User: The target is a YgiT-type zinc finger domain-containing protein from Desulfonatronovibrionaceae.

Target sequence: MKCHVCGGRMDSIRSDLPFKLDQHKIIVVKDMPVEQCQSCYEFLIQDPVMEYLDCLLDSVDSGIELEVRRFAA

Starting minibinder: SNQYLVIQVGPFFFPLRIGEEEGIDPELLKEATKLARKLQKNPNDEKIKKKFKKVLKKIKKQGSARVQKTIENILSFLN

The predicted pose of the binder on its target:
């Protein structure tokens, strides 16, 4: 897989990433499987991982503004 | 299948859907990531911020409803 920015090689890694998926909520996902470019370090997320994030966002109580979850490994 | 380019703005990450079905100009995606990196290095540079917003608005016009929502989240954060 090639990087959209620089055309470099993408490697699979695990990372802790804070997402802001709507205007009010921050969700930190720990140990998340992402692809990272080895040249420019941009991140890419595959569809199944994003589906997990979508489900997580839907499950968070509307009154919660900060959630920390470990990716289901 | 779909992939998501993760754009960092400040301390937060915003997953932007990309792929064949979105039809977003690849050059706009490259420009957006370059401007986001420049803004990370110089967070108070209003010229870079203005250019970044313009590119984001162009992407919003091309993308699906999902892309549009992500762009609005980024734009809202930048205000």
């Amino acid at each position: 897989m090639k990087c959209h920015v620089c055309g470099g090689r993408m490697d699979s890694i695990r990372s802790d990433l804070p997402f802001k998926l709507d205007q009010h909520k921050i969700i930190v996902v720990k140990d998340m499987p992402v692809e990272q470019c080895q040249s420019c370090y941009e991140f890419l997320i595959q569809d199944p991982v994003m589906e997990y994030l979508d489900c997580l966002l839907d499950s968070v109580d509307s009154g919660i503004e900060l959630e920390v979850r470990r990716f289901a490994a | 299948s779909n992939q998501y380019l993760v754009i960092q703005v400040g301390p937060f990450f915003f997953p932007l859907r990309i792929g064949e079905e979105e039809g977003i100009d690849p050059e706009l995606l490259k420009e957006a990531t370059k401007l986001a990196r420049k803004l990370q290095k110089n967070p108070n540079d209003e010229k870079i911020k203005k250019k970044f917003k313009k590119v984001l608005k162009k992407i919003k016009k091309q993308g699906s409803a999902r892309v549009q929502k992500t762009i609005e989240n980024i734009l809202s954060f930048l205000n």

What site does the binder cover?

Reply: Mainly the target's strands. The binder's first strand pairs with the backbone of target Phe43 and Ile45, and its second with Pro18 and Lys20. Its helices add salt bridges to target Glu42 and Asp54. All structures and binding outcomes here come from computation, not experiment.

User: What does the binder substitution Phe77Tyr do?

Reply: Predicted binding is unchanged. Either ring, on the third helix, rests against target Lys20, and the hydroxyl finds no partner. The starting design remains the reference, which a mutant replaces only by improving on it.

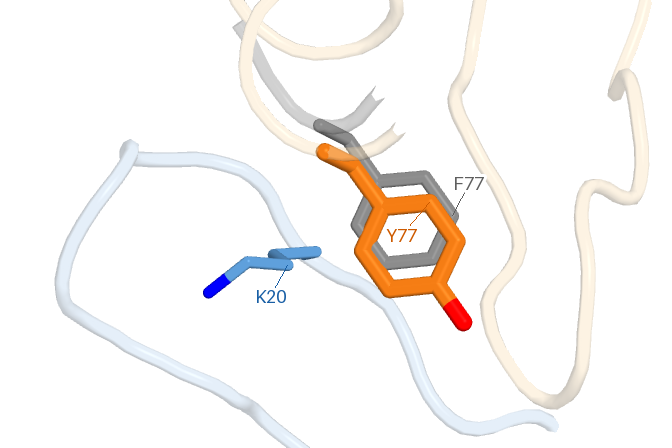
Phe77Tyr beside target Lys20, with the old side chain gray, the new one orange and target residues blue. In every panel, a dashed line is a polar contact in that particular model; only those that persist from model to model count as bonds in the text.

User: And Phe13Tyr/Thr33Ala?

Reply: Predicted binding is improved, and this mutant becomes the reference. On the second strand, Tyr13 keeps the ring's contacts with target Leu17, Pro18, Phe19 and Phe43, though a backbone hydrogen bond to Lys20 is absent in this model. On the first helix, Ala33 still touches target Val5. These contacts do not explain the gain.

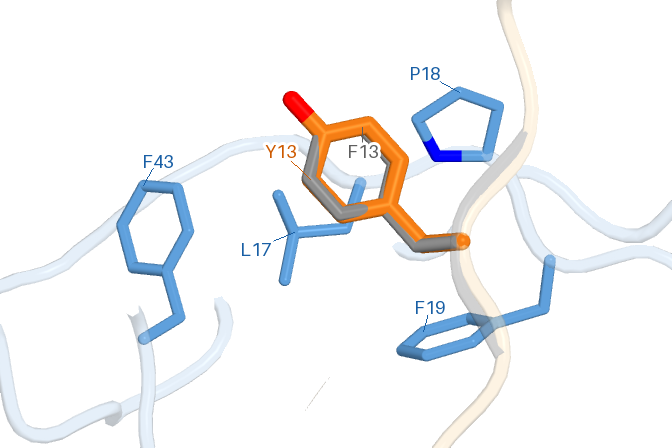
Phe13Tyr among target Leu17, Pro18, Phe19 and Phe43.

User: What about Tyr4Phe/Arg37Tyr?

Reply: This pair reduces predicted binding. Phe4 preserves the first strand's packing but lacks the hydroxyl that bonded to target Asp47. On the first helix, Tyr37 gives up the salt bridge to target Glu42. Either polar loss could be responsible.

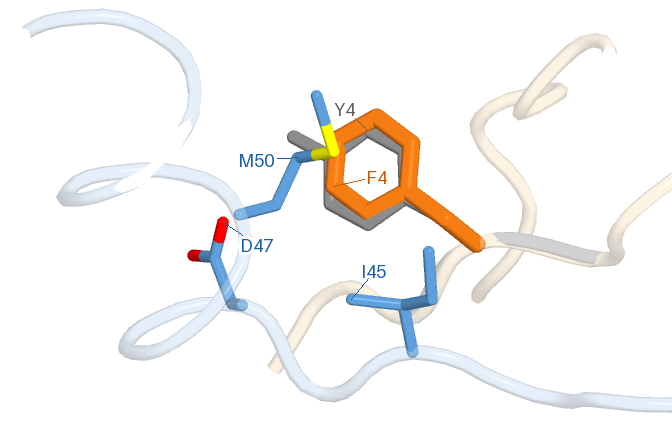
Tyr4Phe with target Ile45, Asp47 and Met50.

User: How does Phe14Trp/Arg37His fare?

Reply: Predicted binding is reduced. Trp14, on the second strand, lies against target Lys20 as phenylalanine did, while His37 offers target Glu42 a hydrogen bond in place of a salt bridge. The lost charge is a plausible cause, though the bulkier tryptophan may contribute.

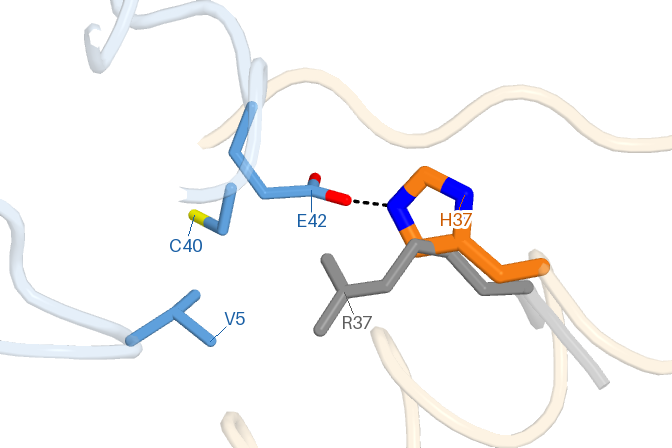
Arg37His near target Val5, Cys40 and Glu42.

User: And Gln3Met/Ala33Val?

Reply: Predicted binding stays about the same. On the first strand, Met3 trades a hydrogen bond to target Gln46 for wider packing that takes in Met1 and His4. Binder Val33 reaches target Glu42. The extra contact brings no evident net benefit.

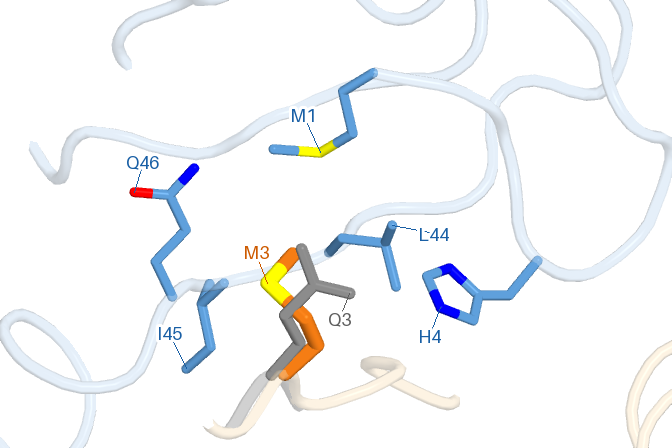
Gln3Met with target Met1, His4, Leu44 and Gln46.

User: What happens with Asn2Ser/Leu5Ile?

Reply: The mutant has reduced predicted binding. Ser2, in the opening loop, loses the backbone hydrogen bond to target Asp47. Ile5 meets target His4, whereas leucine only grazed the neighboring target strand. A looser end to the strand pairing may outweigh that gain.

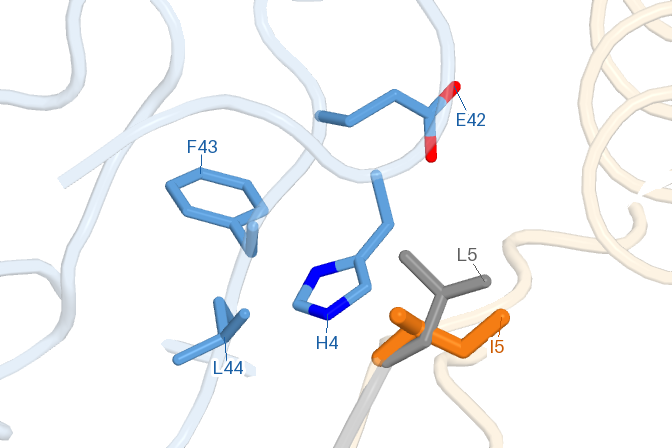
Leu5Ile near target His4, Glu42, Phe43 and Leu44.

User: And Gln3Phe/Lys30Ile?

Reply: Predicted binding is greatly reduced. Phe3 loses glutamine's contacts with target Leu44 and Gln46, and Ile30, on the first helix, loses target Val5. Binder Asn2 also drops its backbone bond to target Asp47, and binder Tyr4 its packing against target Ile45, suggesting a disturbed first strand.

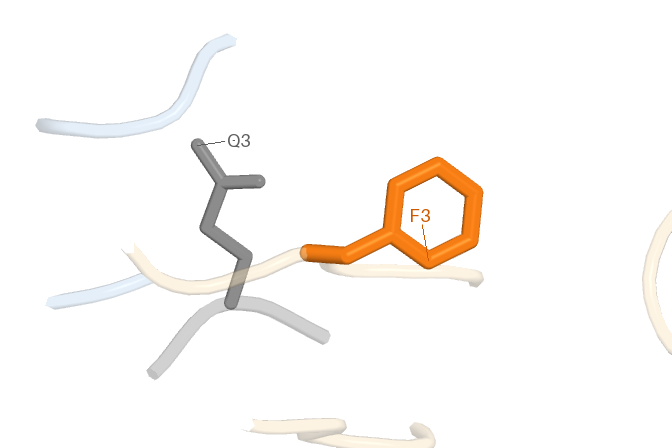
Gln3Phe, with the old binder overlaid on the new pose.

User: What does Val6Leu do?

Reply: It improves predicted binding and joins the reference. Leu6 keeps the first strand's backbone bond to target Phe43 and its packing against Phe43 and Ile45, and now reaches Phe19 too. The longer side chain probably fills the hydrophobic space between the target strands better. Nearby, binder Asn2 gains hydrogen bonds to target Asp47, while binder Gln3 loses its bond to target Gln46.

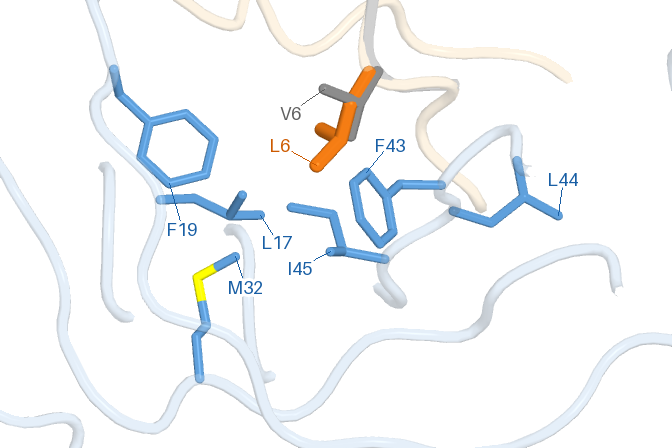
Val6Leu among target Leu17, Phe19, Met32, Phe43 and Ile45.

User: How about Gln3Asn?

Reply: Predicted binding is unchanged. The shorter amide loses a hydrogen bond to target His4 and only brushes Gln46. Binder Tyr4 also loses its bond to target Asp47, so neither bond seems essential here.

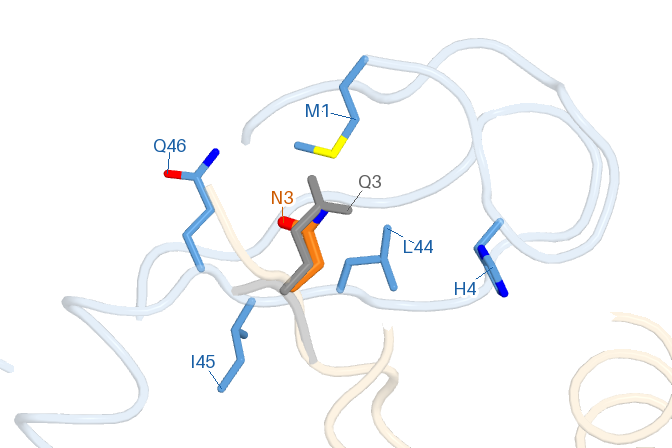
Gln3Asn near target His4, Ile45 and Gln46.

User: And Ala33Asn/Arg66Glu?

Reply: Together they reduce predicted binding. Asn33 leaves target Val5 to hydrogen-bond with Glu42. On the third helix, Glu66 loses arginine's salt bridge to target Asp54 and its contact with Met50. Charge reversal near an acidic residue is a likely cost, but its effect is not isolated.

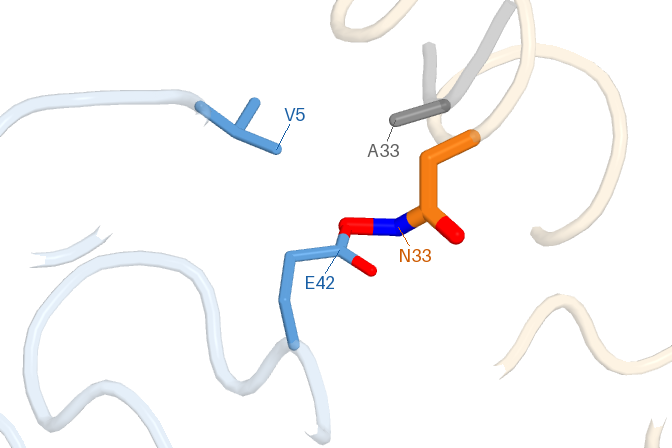
Ala33Asn with target Val5 and Glu42.

User: What comes of Lys30Arg/Phe77Tyr?

Reply: There is no appreciable change in predicted binding. Both substitutions are conservative, with Arg30 still against target Val5 and Tyr77 against target Lys20.

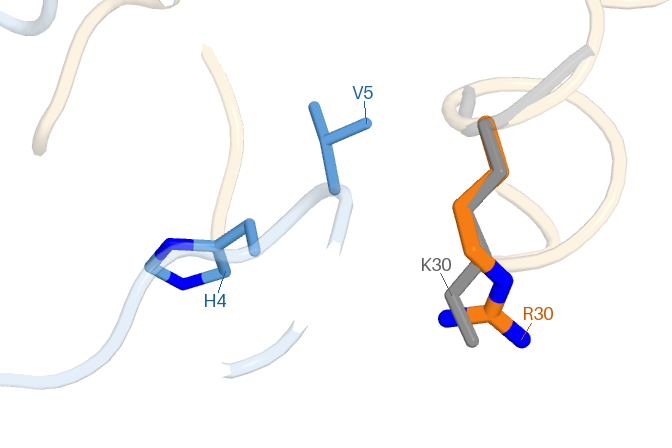
Lys30Arg beside target His4 and Val5.

User: And Leu6Ile/Lys30Leu/Ser76Ala?

Reply: Predicted binding is sharply reduced. Contacts do not explain it: Ile6 keeps target Phe19, Phe43 and Ile45, Leu30 keeps target Val5, and Ala76, on the third helix, keeps target Gln23. Isoleucine's branching near the backbone may fit poorly, or position 30 may prefer a positive charge.

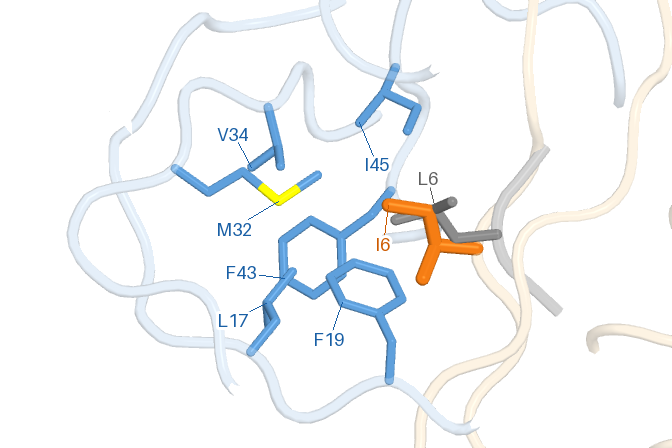
Leu6Ile among target Leu17, Phe19, Phe43 and Ile45.

User: What about Gln3Asn/Tyr4Asn/Phe77Ser?

Reply: These reduce predicted binding. Asn3 shifts to target Met1 and Leu44, and Ser77 scarcely reaches target Lys20. Asn4 still touches target Ile45 and Met50 and bonds to Asp47, but offers less surface than a ring. Since Gln3Asn alone is neutral, the lost aromatic rings are the likelier cause.

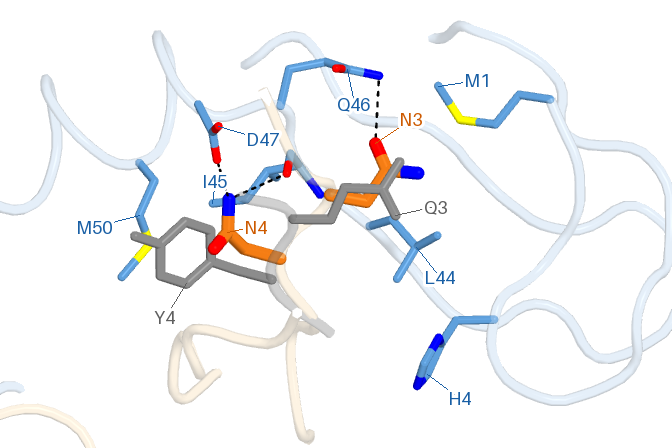
Tyr4Asn and Gln3Asn with target Met1, Leu44, Ile45, Asp47 and Met50.

User: And Gln3Lys/Leu5Tyr/Phe77Gly?

Reply: Predicted binding holds steady. Lys3 moves to target Met1, Tyr5 exchanges target Val5 for His4 and a hydrogen bond to Glu42, and Gly77 leaves target Lys20. Unless the other substitutions compensate, the ring at 77 is dispensable, which points toward Tyr4 as the previous mutant's costly loss.

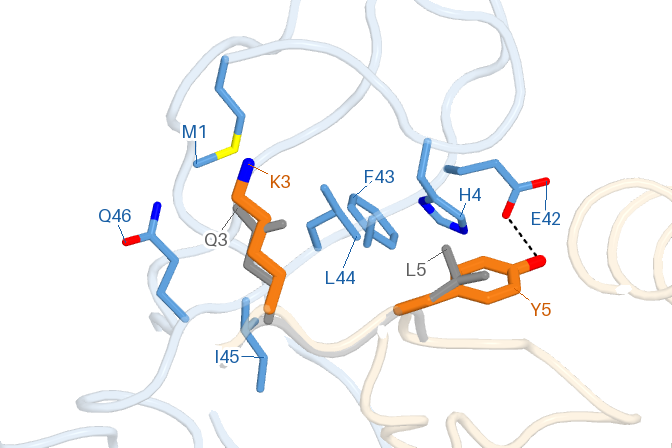
Leu5Tyr and Gln3Lys near target Met1, His4, Glu42 and Gln46.

User: What does Phe77Tyr alone do in this reference?

Reply: It leaves predicted binding unchanged. Tyrosine again simply takes over the contact with target Lys20.

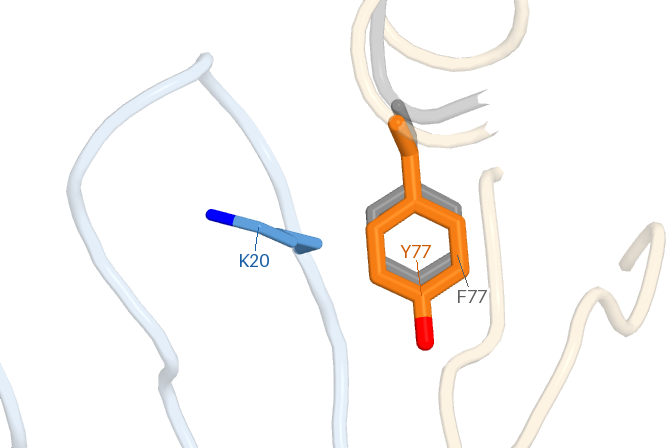
Phe77Tyr next to target Lys20.

User: And Phe12Leu/Ile18Val/Ser76Ala?

Reply: Predicted binding is improved, making this the reference. On the second strand, Leu12 retains target Pro18, Lys20 and Ile26, and Val18 retains target His4. Ala76 stays against target Gln23, while binder Phe77 loses its contact with target Lys20. Smaller side chains may settle more easily, and alanine favors helices, but no single substitution can be credited.

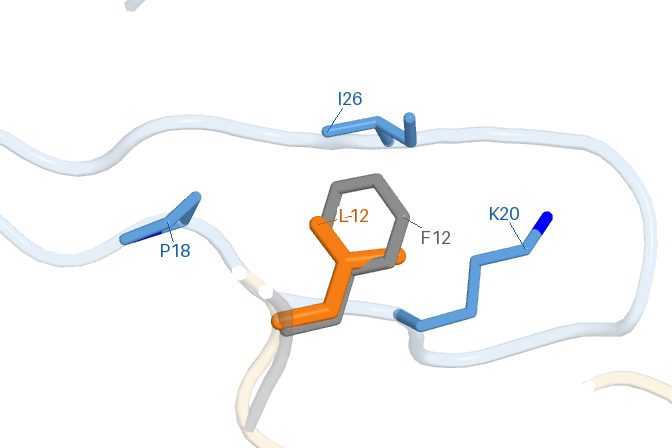
Phe12Leu with target Pro18, Lys20 and Ile26.

User: Which design is best overall?

Reply: The one carrying Val6Leu/Phe12Leu/Phe13Tyr/Ile18Val/Thr33Ala/Ser76Ala. Its predicted binding is greatly improved over the start, and its interface is modelled with confidence.

Final sequence: SNQYLLIQVGPLYFPLRVGEEEGIDPELLKEAAKLARKLQKNPNDEKIKKKFKKVLKKIKKQGSARVQKTIENILAFLN

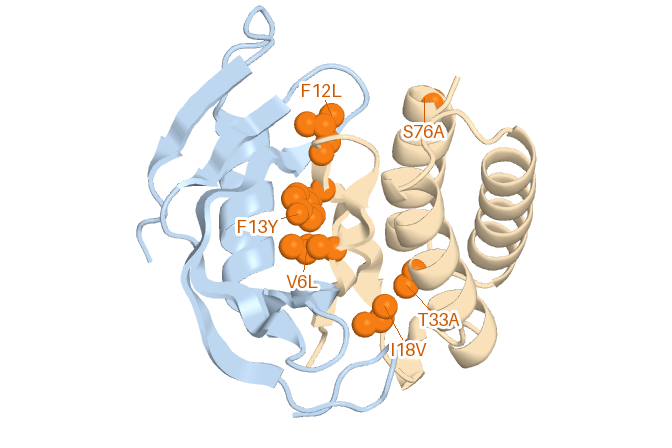
The final complex, with the target pale blue, the binder pale orange and substituted side chains as orange spheres.

User: So what does this target want from a binder?

Reply: The predictions favor two binder strands that pair with the target's backbone and cover the hydrophobic patch around its Phe19, Phe43, Ile45 and Met50. Leucine at binder position 6 has the clearest support, alongside aromatic rings at 4 and 13. Arginines at 37 and 66 appear to suit target Glu42 and Asp54, with asparagine at binder position 2 and lysine or arginine at 30. Smaller residues at 12, 18, 33 and 76 are favored in combination, while 3 and 77 accept several alternatives.

The predictions argue against removing those positive charges, shrinking Tyr4 or loosening the first strand's pairing. Isoleucine at 6, phenylalanine at 3 and aliphatic residues at 30 also warrant caution, although these warnings all rest on mutants with several substitutions.